Substitutions in a minibinder against a zinc/iron-chelating domain-containing protein

The target was a zinc/iron-chelating domain-containing protein from Spirochaetales.

Target sequence: MDLFHPKDSFQFSCVKDCIKCCSGEPGFVYLSEKDLTKLLSHFKMKARDFVQKYCRFTSYYDENEVLCLQEKYNYECIFLEKNGCSVYEARPIQCSTYPFWTTIVYNKKSWDREAEDCPGMNQGAFISKETAMKQNFLYEENTPITRADLELLYES

Starting binder sequence: SRYAFLFEEMRRQPKSDPDISRDEIINMLVKYAGPDIYEPVKDLSKEDLFQFAREAMQRIFFDN

Predicted starting complex, target first:
């Protein structure tokens, strides 16, 4: 899919202390195998312990259950703390590819609509069209771990 | 917005997601289509509401 992009580069940086994408609205943070590996290394935890402490399963395509992060009250991500995301350097691909998700970069109207909610858009770092396309590709390839896949990981 | 992610998931999942409530779907619709959408959808089954919302959001985001 070809991304809509302005004639110039995109502009985006997360705003300090912003928590808008981590709470307040329904939504899930899915974990791919790459995401889990990164978080296990960050916390120096075994997979089973990490999953029990921080994760839950939710429904996904073809009725498979997939791994996502737990939420607190008001849809707060389990890793949201006073100053933002406590695992920012190890963010899941879903989070680190924002705002270059397909529905956001589909056309100018979609970008502008998201920019009304996200104060980091249209300010901060200049991001080339090439980099934005790479981020969107990562997002589209991102595949959450199924319960079955996780069971296999536990046995290996 | 997390509603943008919720729409991404609805686009990818042809079936109703049991972890998404009627109220969450309606609130998303109200945000993007406006409050007048409430009366036509308030009495739909969860499955019919999910399919309606998926189609409506696709038009809102993709038919510009």
């Amino acid at each position: 899919m070809d991304l809509f992009h302005p004639k110039d580069s995109f502009q985006f940086s997360c705003v300090k202390d912003c928590i808008k994408c981590c709470s307040g609205e329904p939504g899930f943070v899915y974990l791919s195998e790459k995401d889990l590996t990164k978080l296990l290394s960050h916390f120096k935890m075994k997979a089973r312990d990490f999953v029990q402490k921080y994760c839950r399963f939710t429904s996904y395509y073809d009725e498979n259950e997939v791994l996502c992060l737990q939420e607190k009250y008001n849809y707060e991500c389990i890793f949201l703390e006073k100053n933002g995301c406590s695992v920012y350097e190890a963010r899941p691909i879903q989070c680190s590819t924002y705002p270059f998700w397909t529905t956001i970069v589909y056309n100018k109207k979609s970008w502008d609509r998201e920019a009304e909610d996200c104060p980091g858009m249209n300010q901060g770092a200049f991001i080339s069209k090439e980099t934005a396309m790479k981020q969107n590709f990562l997002y589209e390839e991102n595949t959450p771990i199924t319960r079955a896949d996780l069971e296999l990981l536990y046995e290996s | 917005s997390r509603y943008a992610f919720l729409f991404e998931e609805m686009r990818r999942q042809p079936k109703s997601d049991p972890d998404i409530s009627r109220d969450e779907i309606i609130n998303m619709l109200v945000k993007y289509a406006g409050p007048d959408i409430y009366e036509p959808v308030k009495d739909l089954s969860k499955e019919d509401l999910f399919q309606f919302a998926r189609e409506a959001m696709q038009r809102i985001f993709f038919d510009n």

All structures and binding changes came from computational prediction, and none was measured.

Mutant 1. The substitution p.Gln13Gly removed a binder loop side chain that rested against target Tyr61. When it was applied, binding was predicted to persist about unchanged, and it was not kept. Gly13 made no lasting contact, while binder Glu9 gained one with target Tyr60. The glutamine's packing therefore seemed dispensable.

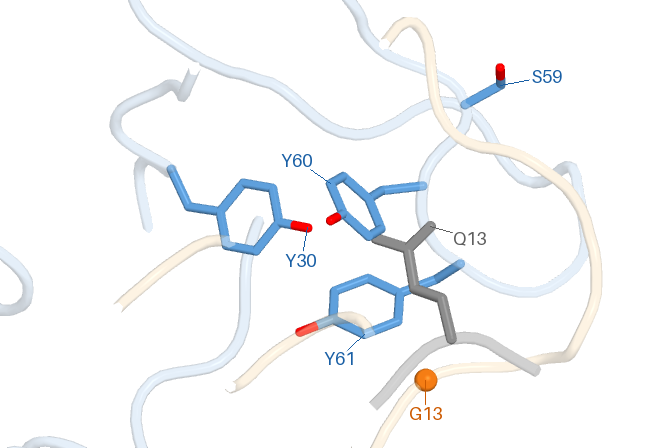
The site of p.Gln13Gly, with the old side chain in gray, the new residue in orange and target Tyr30, Ser59, Tyr60 and Tyr61 in blue. In every panel, a dashed line is a polar contact in that particular model; only those that persist from model to model count as bonds in the text.

Mutant 2. In the binder's fourth helix, p.Phe62Tyr added a hydroxyl to a ring lying against target Thr103 and Tyr106. In predicted binding, the mutant was essentially unchanged, so Phe62 stayed. The tyrosine met the same two residues, suggesting that the ring mattered more than the hydroxyl.

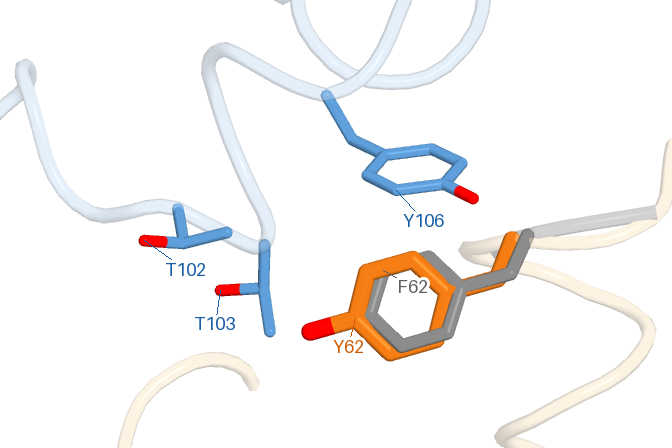
The site of p.Phe62Tyr, with target Thr102, Thr103 and Tyr106.

Mutant 3. In the binder's first helix, p.Phe7Gln replaced a ring that touched target Thr103. Computed binding came out weaker than for the running best, and the substitution was dropped. The mutant could not be placed reliably on the target. A polar amide may have been a poor replacement for the ring's hydrophobic surface.

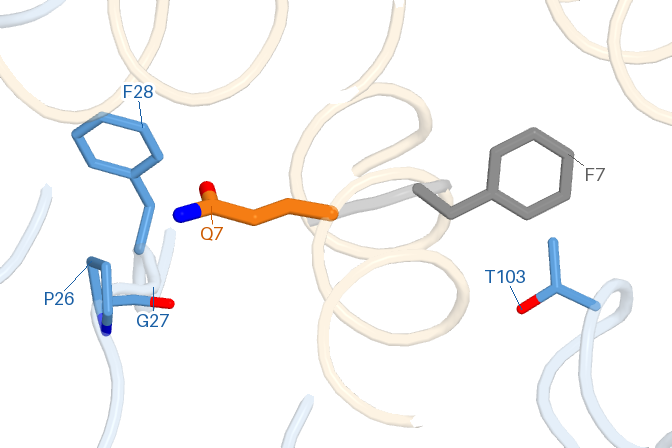
The site of p.Phe7Gln, with target Pro26, Gly27, Phe28 and Thr103.

Mutant 4. The pair p.Gln13Trp and p.Phe61Pro altered the binder's contact with target Tyr61 and a fourth-helix residue that touched target Thr103 and hydrogen-bonded through its backbone to target Asn107 and Ser110. The predicted effect was a looser hold, and neither was retained. The new contacts were uncertain. Proline may have distorted the helix, but its effect could not be separated from the tryptophan's.

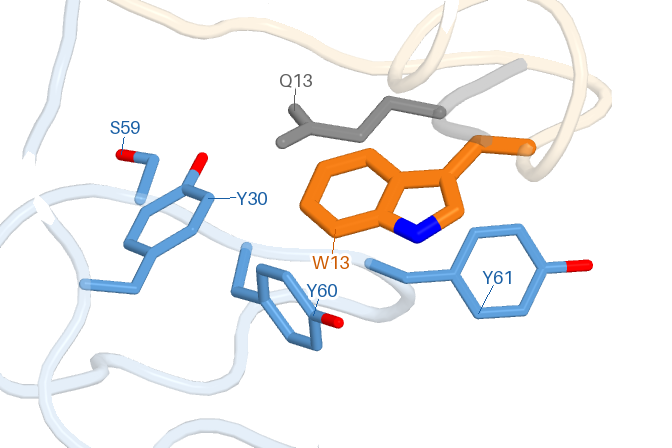
The site of p.Gln13Trp, with target Tyr30, Ser59, Tyr60 and Tyr61.

Mutant 5. Here p.Arg11Lys changed a first-helix residue that grazed target Thr102, Thr103 and Glu140, while p.Gln13Ile changed the neighbor of target Tyr61. With both applied, binding was expected to weaken, and the running best stood. No dependable structure emerged to explain the loss.

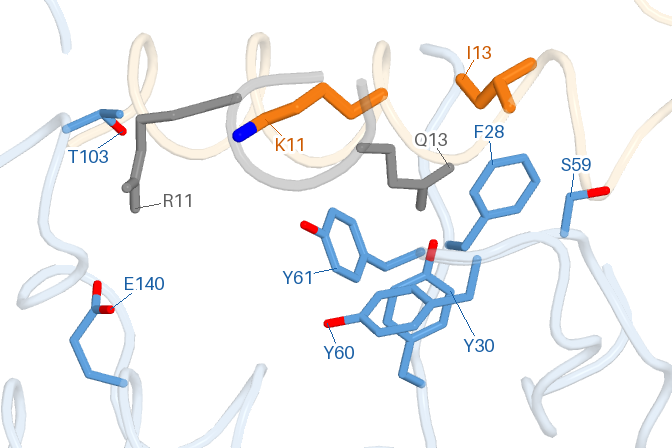
The p.Arg11Lys and p.Gln13Ile mutant laid onto the earlier design's pose, with target Tyr30, Tyr61, Thr103 and Glu140.

Mutant 6. The substitution p.Glu9Met removed a first-helix carboxylate hydrogen-bonded to target Tyr30, and p.Phe61Tyr modified the ring beside target Thr103. In modelled binding the mutant was about level with the running best, and it was not adopted. Met9 lay against target Phe28, and binder Tyr61 against target Thr103, Ser110 and Arg113. New packing may have offset the hydrogen bonds lost at both positions.

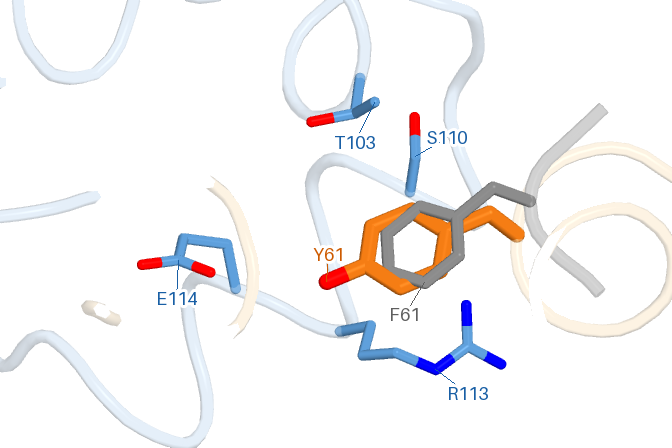
The site of p.Phe61Tyr, with target Thr103, Ser110, Arg113 and Glu114.

Mutant 7. Early in the first helix, p.Tyr3His replaced a residue that covered target Glu25 and Pro26 and bonded to the former through its backbone. Predicted binding came out weaker than for the running best, so Tyr3 remained. The histidine's placement was unclear, though its smaller, more polar ring might have covered that patch less well.

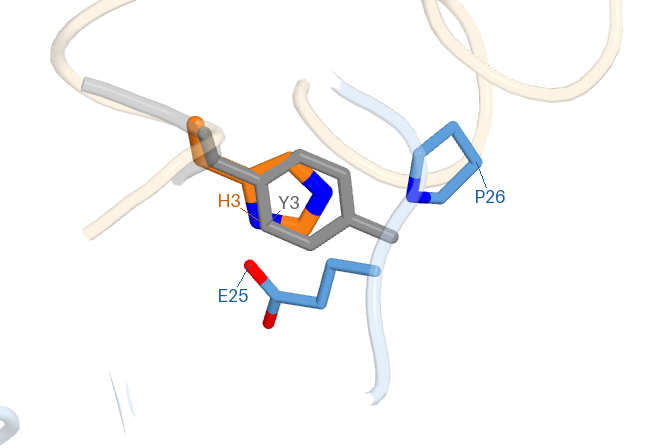
The site of p.Tyr3His, with target Glu25 and Pro26.

Mutant 8. Together, p.Tyr3Ser and p.Phe5Gln removed two first-helix rings, one on target Glu25 and Pro26, the other among target Phe28, Tyr30, Gln94 and Trp101. The computed effect was a looser grip, and both were discarded. No trustworthy arrangement was found. Lost aromatic packing was a plausible cause, although neither site could be singled out.

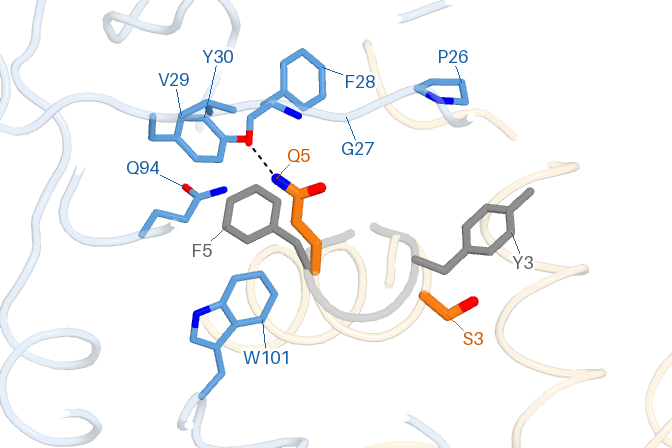
The sites of p.Phe5Gln and p.Tyr3Ser, with target Pro26, Phe28, Tyr30, Gln94 and Trp101.

Mutant 9. The substitution p.Ala4Leu enlarged a first-helix side chain facing target Trp101 and Ile104. When it was applied, binding was predicted to strengthen, and the mutant became the running best. Leu4 kept both contacts and reached target Glu114, while binder Phe5 traded target Tyr30 and Gln94 for Gly27, Val29 and Cys95. Leucine probably filled hydrophobic space that a methyl group had left open.

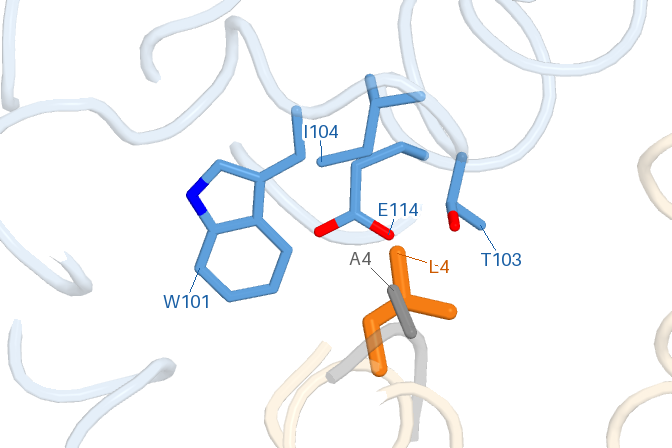
The site of p.Ala4Leu, with target Trp101, Thr103, Ile104 and Glu114.

Mutant 10. This mutant combined p.Phe7Ala, p.Arg11Tyr and p.Asn64Asp. Binder Phe7 had leaned on target Thr103, which binder Arg11 only brushed, and the binder's terminal Asn64 had hydrogen-bonded to target Asn107. Predicted binding was severely impaired, and all three were rejected. The geometry was unresolved. Losing the ring at position 7 may have contributed, as in mutant 3.

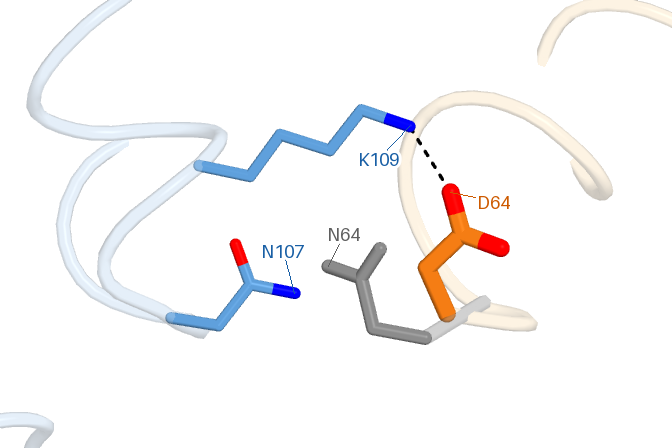
The site of p.Asn64Asp, with target Asn107 and Lys109.

Mutant 11. In the binder's second helix, p.Glu24Pro replaced a residue that contacted target Pro26 and hydrogen-bonded to target Tyr75. Modelled binding came out weaker than for the running best, which was retained. The new contacts could not be established, but proline lacks the carboxylate and may also have strained the helix.

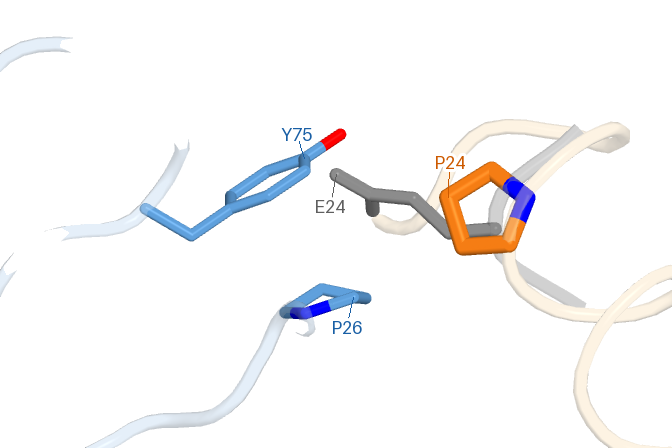
The site of p.Glu24Pro, with target Pro26 and Tyr75.

Mutant 12. The substitution p.Arg2Ile replaced a first-helix residue that ran along target Cys21 to Ser23 and Glu25 to Gly27, hydrogen-bonding to the target backbone at Cys21, Glu25, Gly27 and Tyr75. The predicted hold was far looser, so Arg2 stayed. Although no reliable complex was obtained, a short, nonpolar side chain presumably could not replace arginine's reach and hydrogen-bond donors.

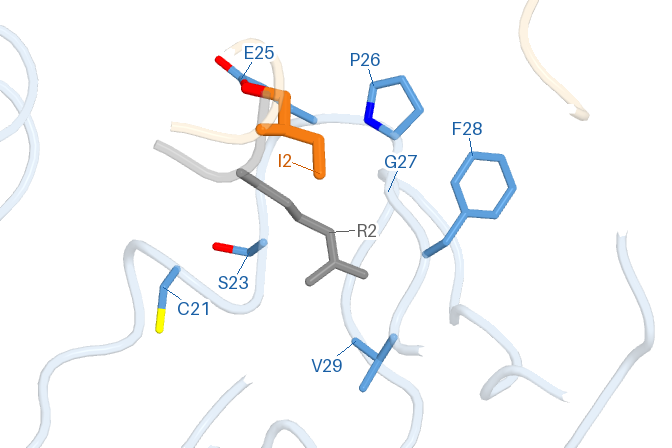
The site of p.Arg2Ile, with target Cys21, Ser23, Glu25, Pro26 and Gly27.

Mutant 13. Here p.Arg12Leu altered a first-helix contact with target Tyr60, and p.Tyr32Asp a second-helix contact with target Arg113. With both applied, binding was expected to weaken sharply, and neither was kept. The binding mode was uncertain. Any attraction between the aspartate and target Arg113 apparently failed to compensate for what the pair removed.

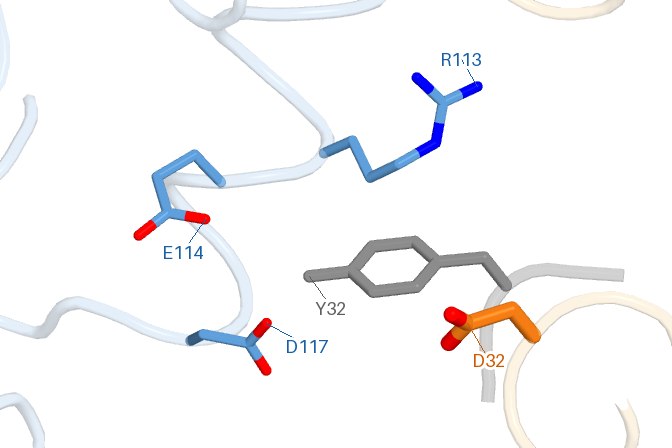
The site of p.Tyr32Asp, with the mutant laid onto the earlier design's pose beside target Arg113, Glu114 and Asp117.

Mutant 14. The substitutions were p.Glu9His, p.Arg12Lys and p.Glu24Asp. On the target, the first old residue had touched Phe28 and Tyr30, the second Tyr60, and the third Pro26 and Tyr75. In predicted binding the mutant was greatly improved, and all three were carried forward. His9 hydrogen-bonded to target Tyr30 and met target Phe28 and Thr58. Lys12 lay against target Tyr30, Tyr60 and Tyr61, forming a backbone-to-backbone hydrogen bond with the last, while Asp24 preserved the bond to target Tyr75. Binder Arg2 also gained a salt bridge to target Glu71. A closer fit to the aromatic patch was a likely reason, although no substitution was tested alone.

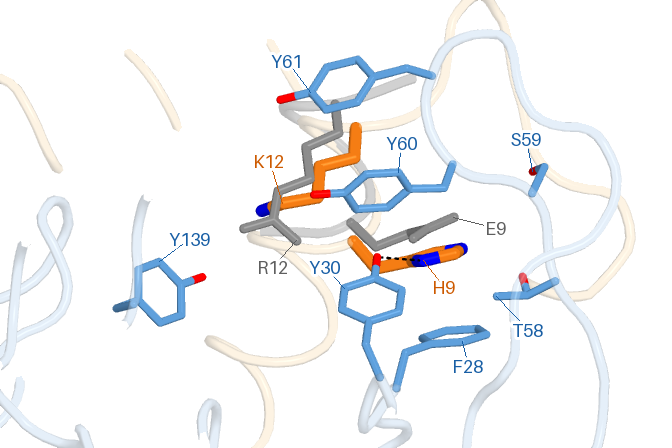
The sites of p.Glu9His and p.Arg12Lys, with target Phe28, Tyr30, Thr58, Tyr60 and Tyr61.

Mutant 15. The substitution p.Asp17Asn neutralized a loop residue that skimmed target Phe28, Thr58 and Ser59, and p.Gln58Thr changed a fourth-helix residue without a stable target contact. The computed effect was a tighter hold, making this the running best. Asn17 hydrogen-bonded to target Ser59 and binder Asp19 to target Thr58, whereas the new threonine found no steady partner. The contacts pointed to the loop as the source of the gain, without proving it.

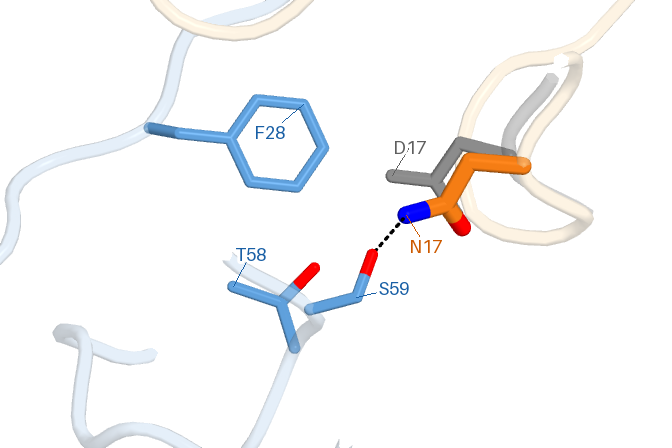
The site of p.Asp17Asn, with target Phe28, Thr58 and Ser59.

Mutant 16. This mutant joined p.Phe5Ile, p.Asn17Pro and p.Ile60Lys. Binder Phe5 had nestled among target Gly27, Val29, Gln94, Cys95 and Trp101, binder Asn17 had bonded to target Ser59, and fourth-helix Ile60 had held target Arg113 by packing and a backbone hydrogen bond. When all three were applied, binding was predicted to weaken greatly, and none was kept. Ile5 touched target Phe28, Gln94 and Trp101, while Pro17 and Lys60 scarcely reached the former partners. Poorer filling of the pocket and lost hydrogen bonds may each have contributed.

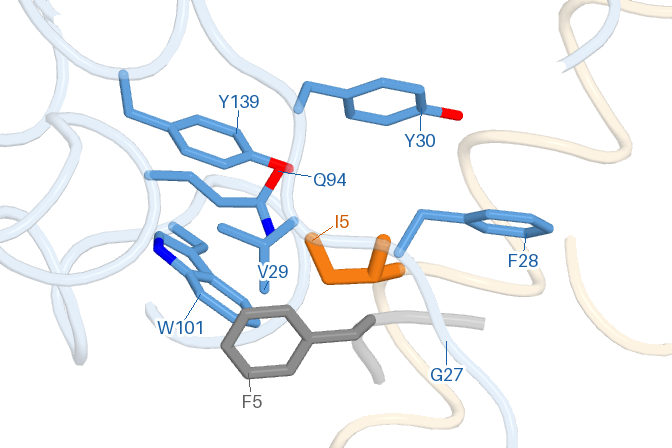
The site of p.Phe5Ile, with target Gly27, Phe28, Val29, Gln94 and Trp101.

The best design overall was mutant 15, which carried p.Ala4Leu, p.Glu9His, p.Arg12Lys, p.Asp17Asn, p.Glu24Asp and p.Gln58Thr. It was predicted to bind far better than the starting binder, and its interface was modelled with confidence.

Final binder sequence: SRYLFLFEHMRKQPKSNPDISRDDIINMLVKYAGPDIYEPVKDLSKEDLFQFAREAMTRIFFDN

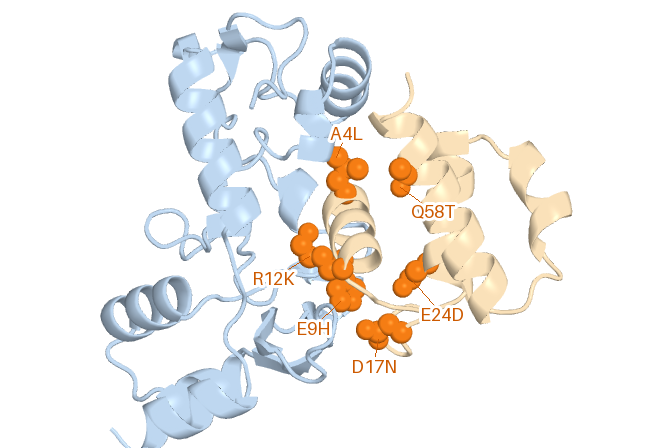
The whole final complex, with the target in pale blue, the binder in pale orange and side chains that differ from the start as orange spheres.

The predictions favored a binder anchored by its first helix. This called for arginine at position 2 to bond to the target backbone, large aromatic rings at 3 and 7 over target Pro26 and Thr103, leucine at 4 against target Ile104, and phenylalanine at 5 beside target Trp101. Histidine at 9 and lysine at 12, facing the target's aromatic patch, were favored as a set with aspartate at 24, which bonded to target Tyr75. Asparagine at 17, bonding to target Ser59, was favored alongside threonine at 58.

Glycine at binder position 13 and tyrosine at 61 or 62 were tolerated without predicted gain. The predictions argued against replacing Arg2 with a nonpolar residue, shrinking or removing the first helix's rings, and putting proline at 24. On the less direct evidence of combined substitutions, they also disfavored proline at 17 or 61 and charged residues at 32 or 60, where the binder packed against target Arg113.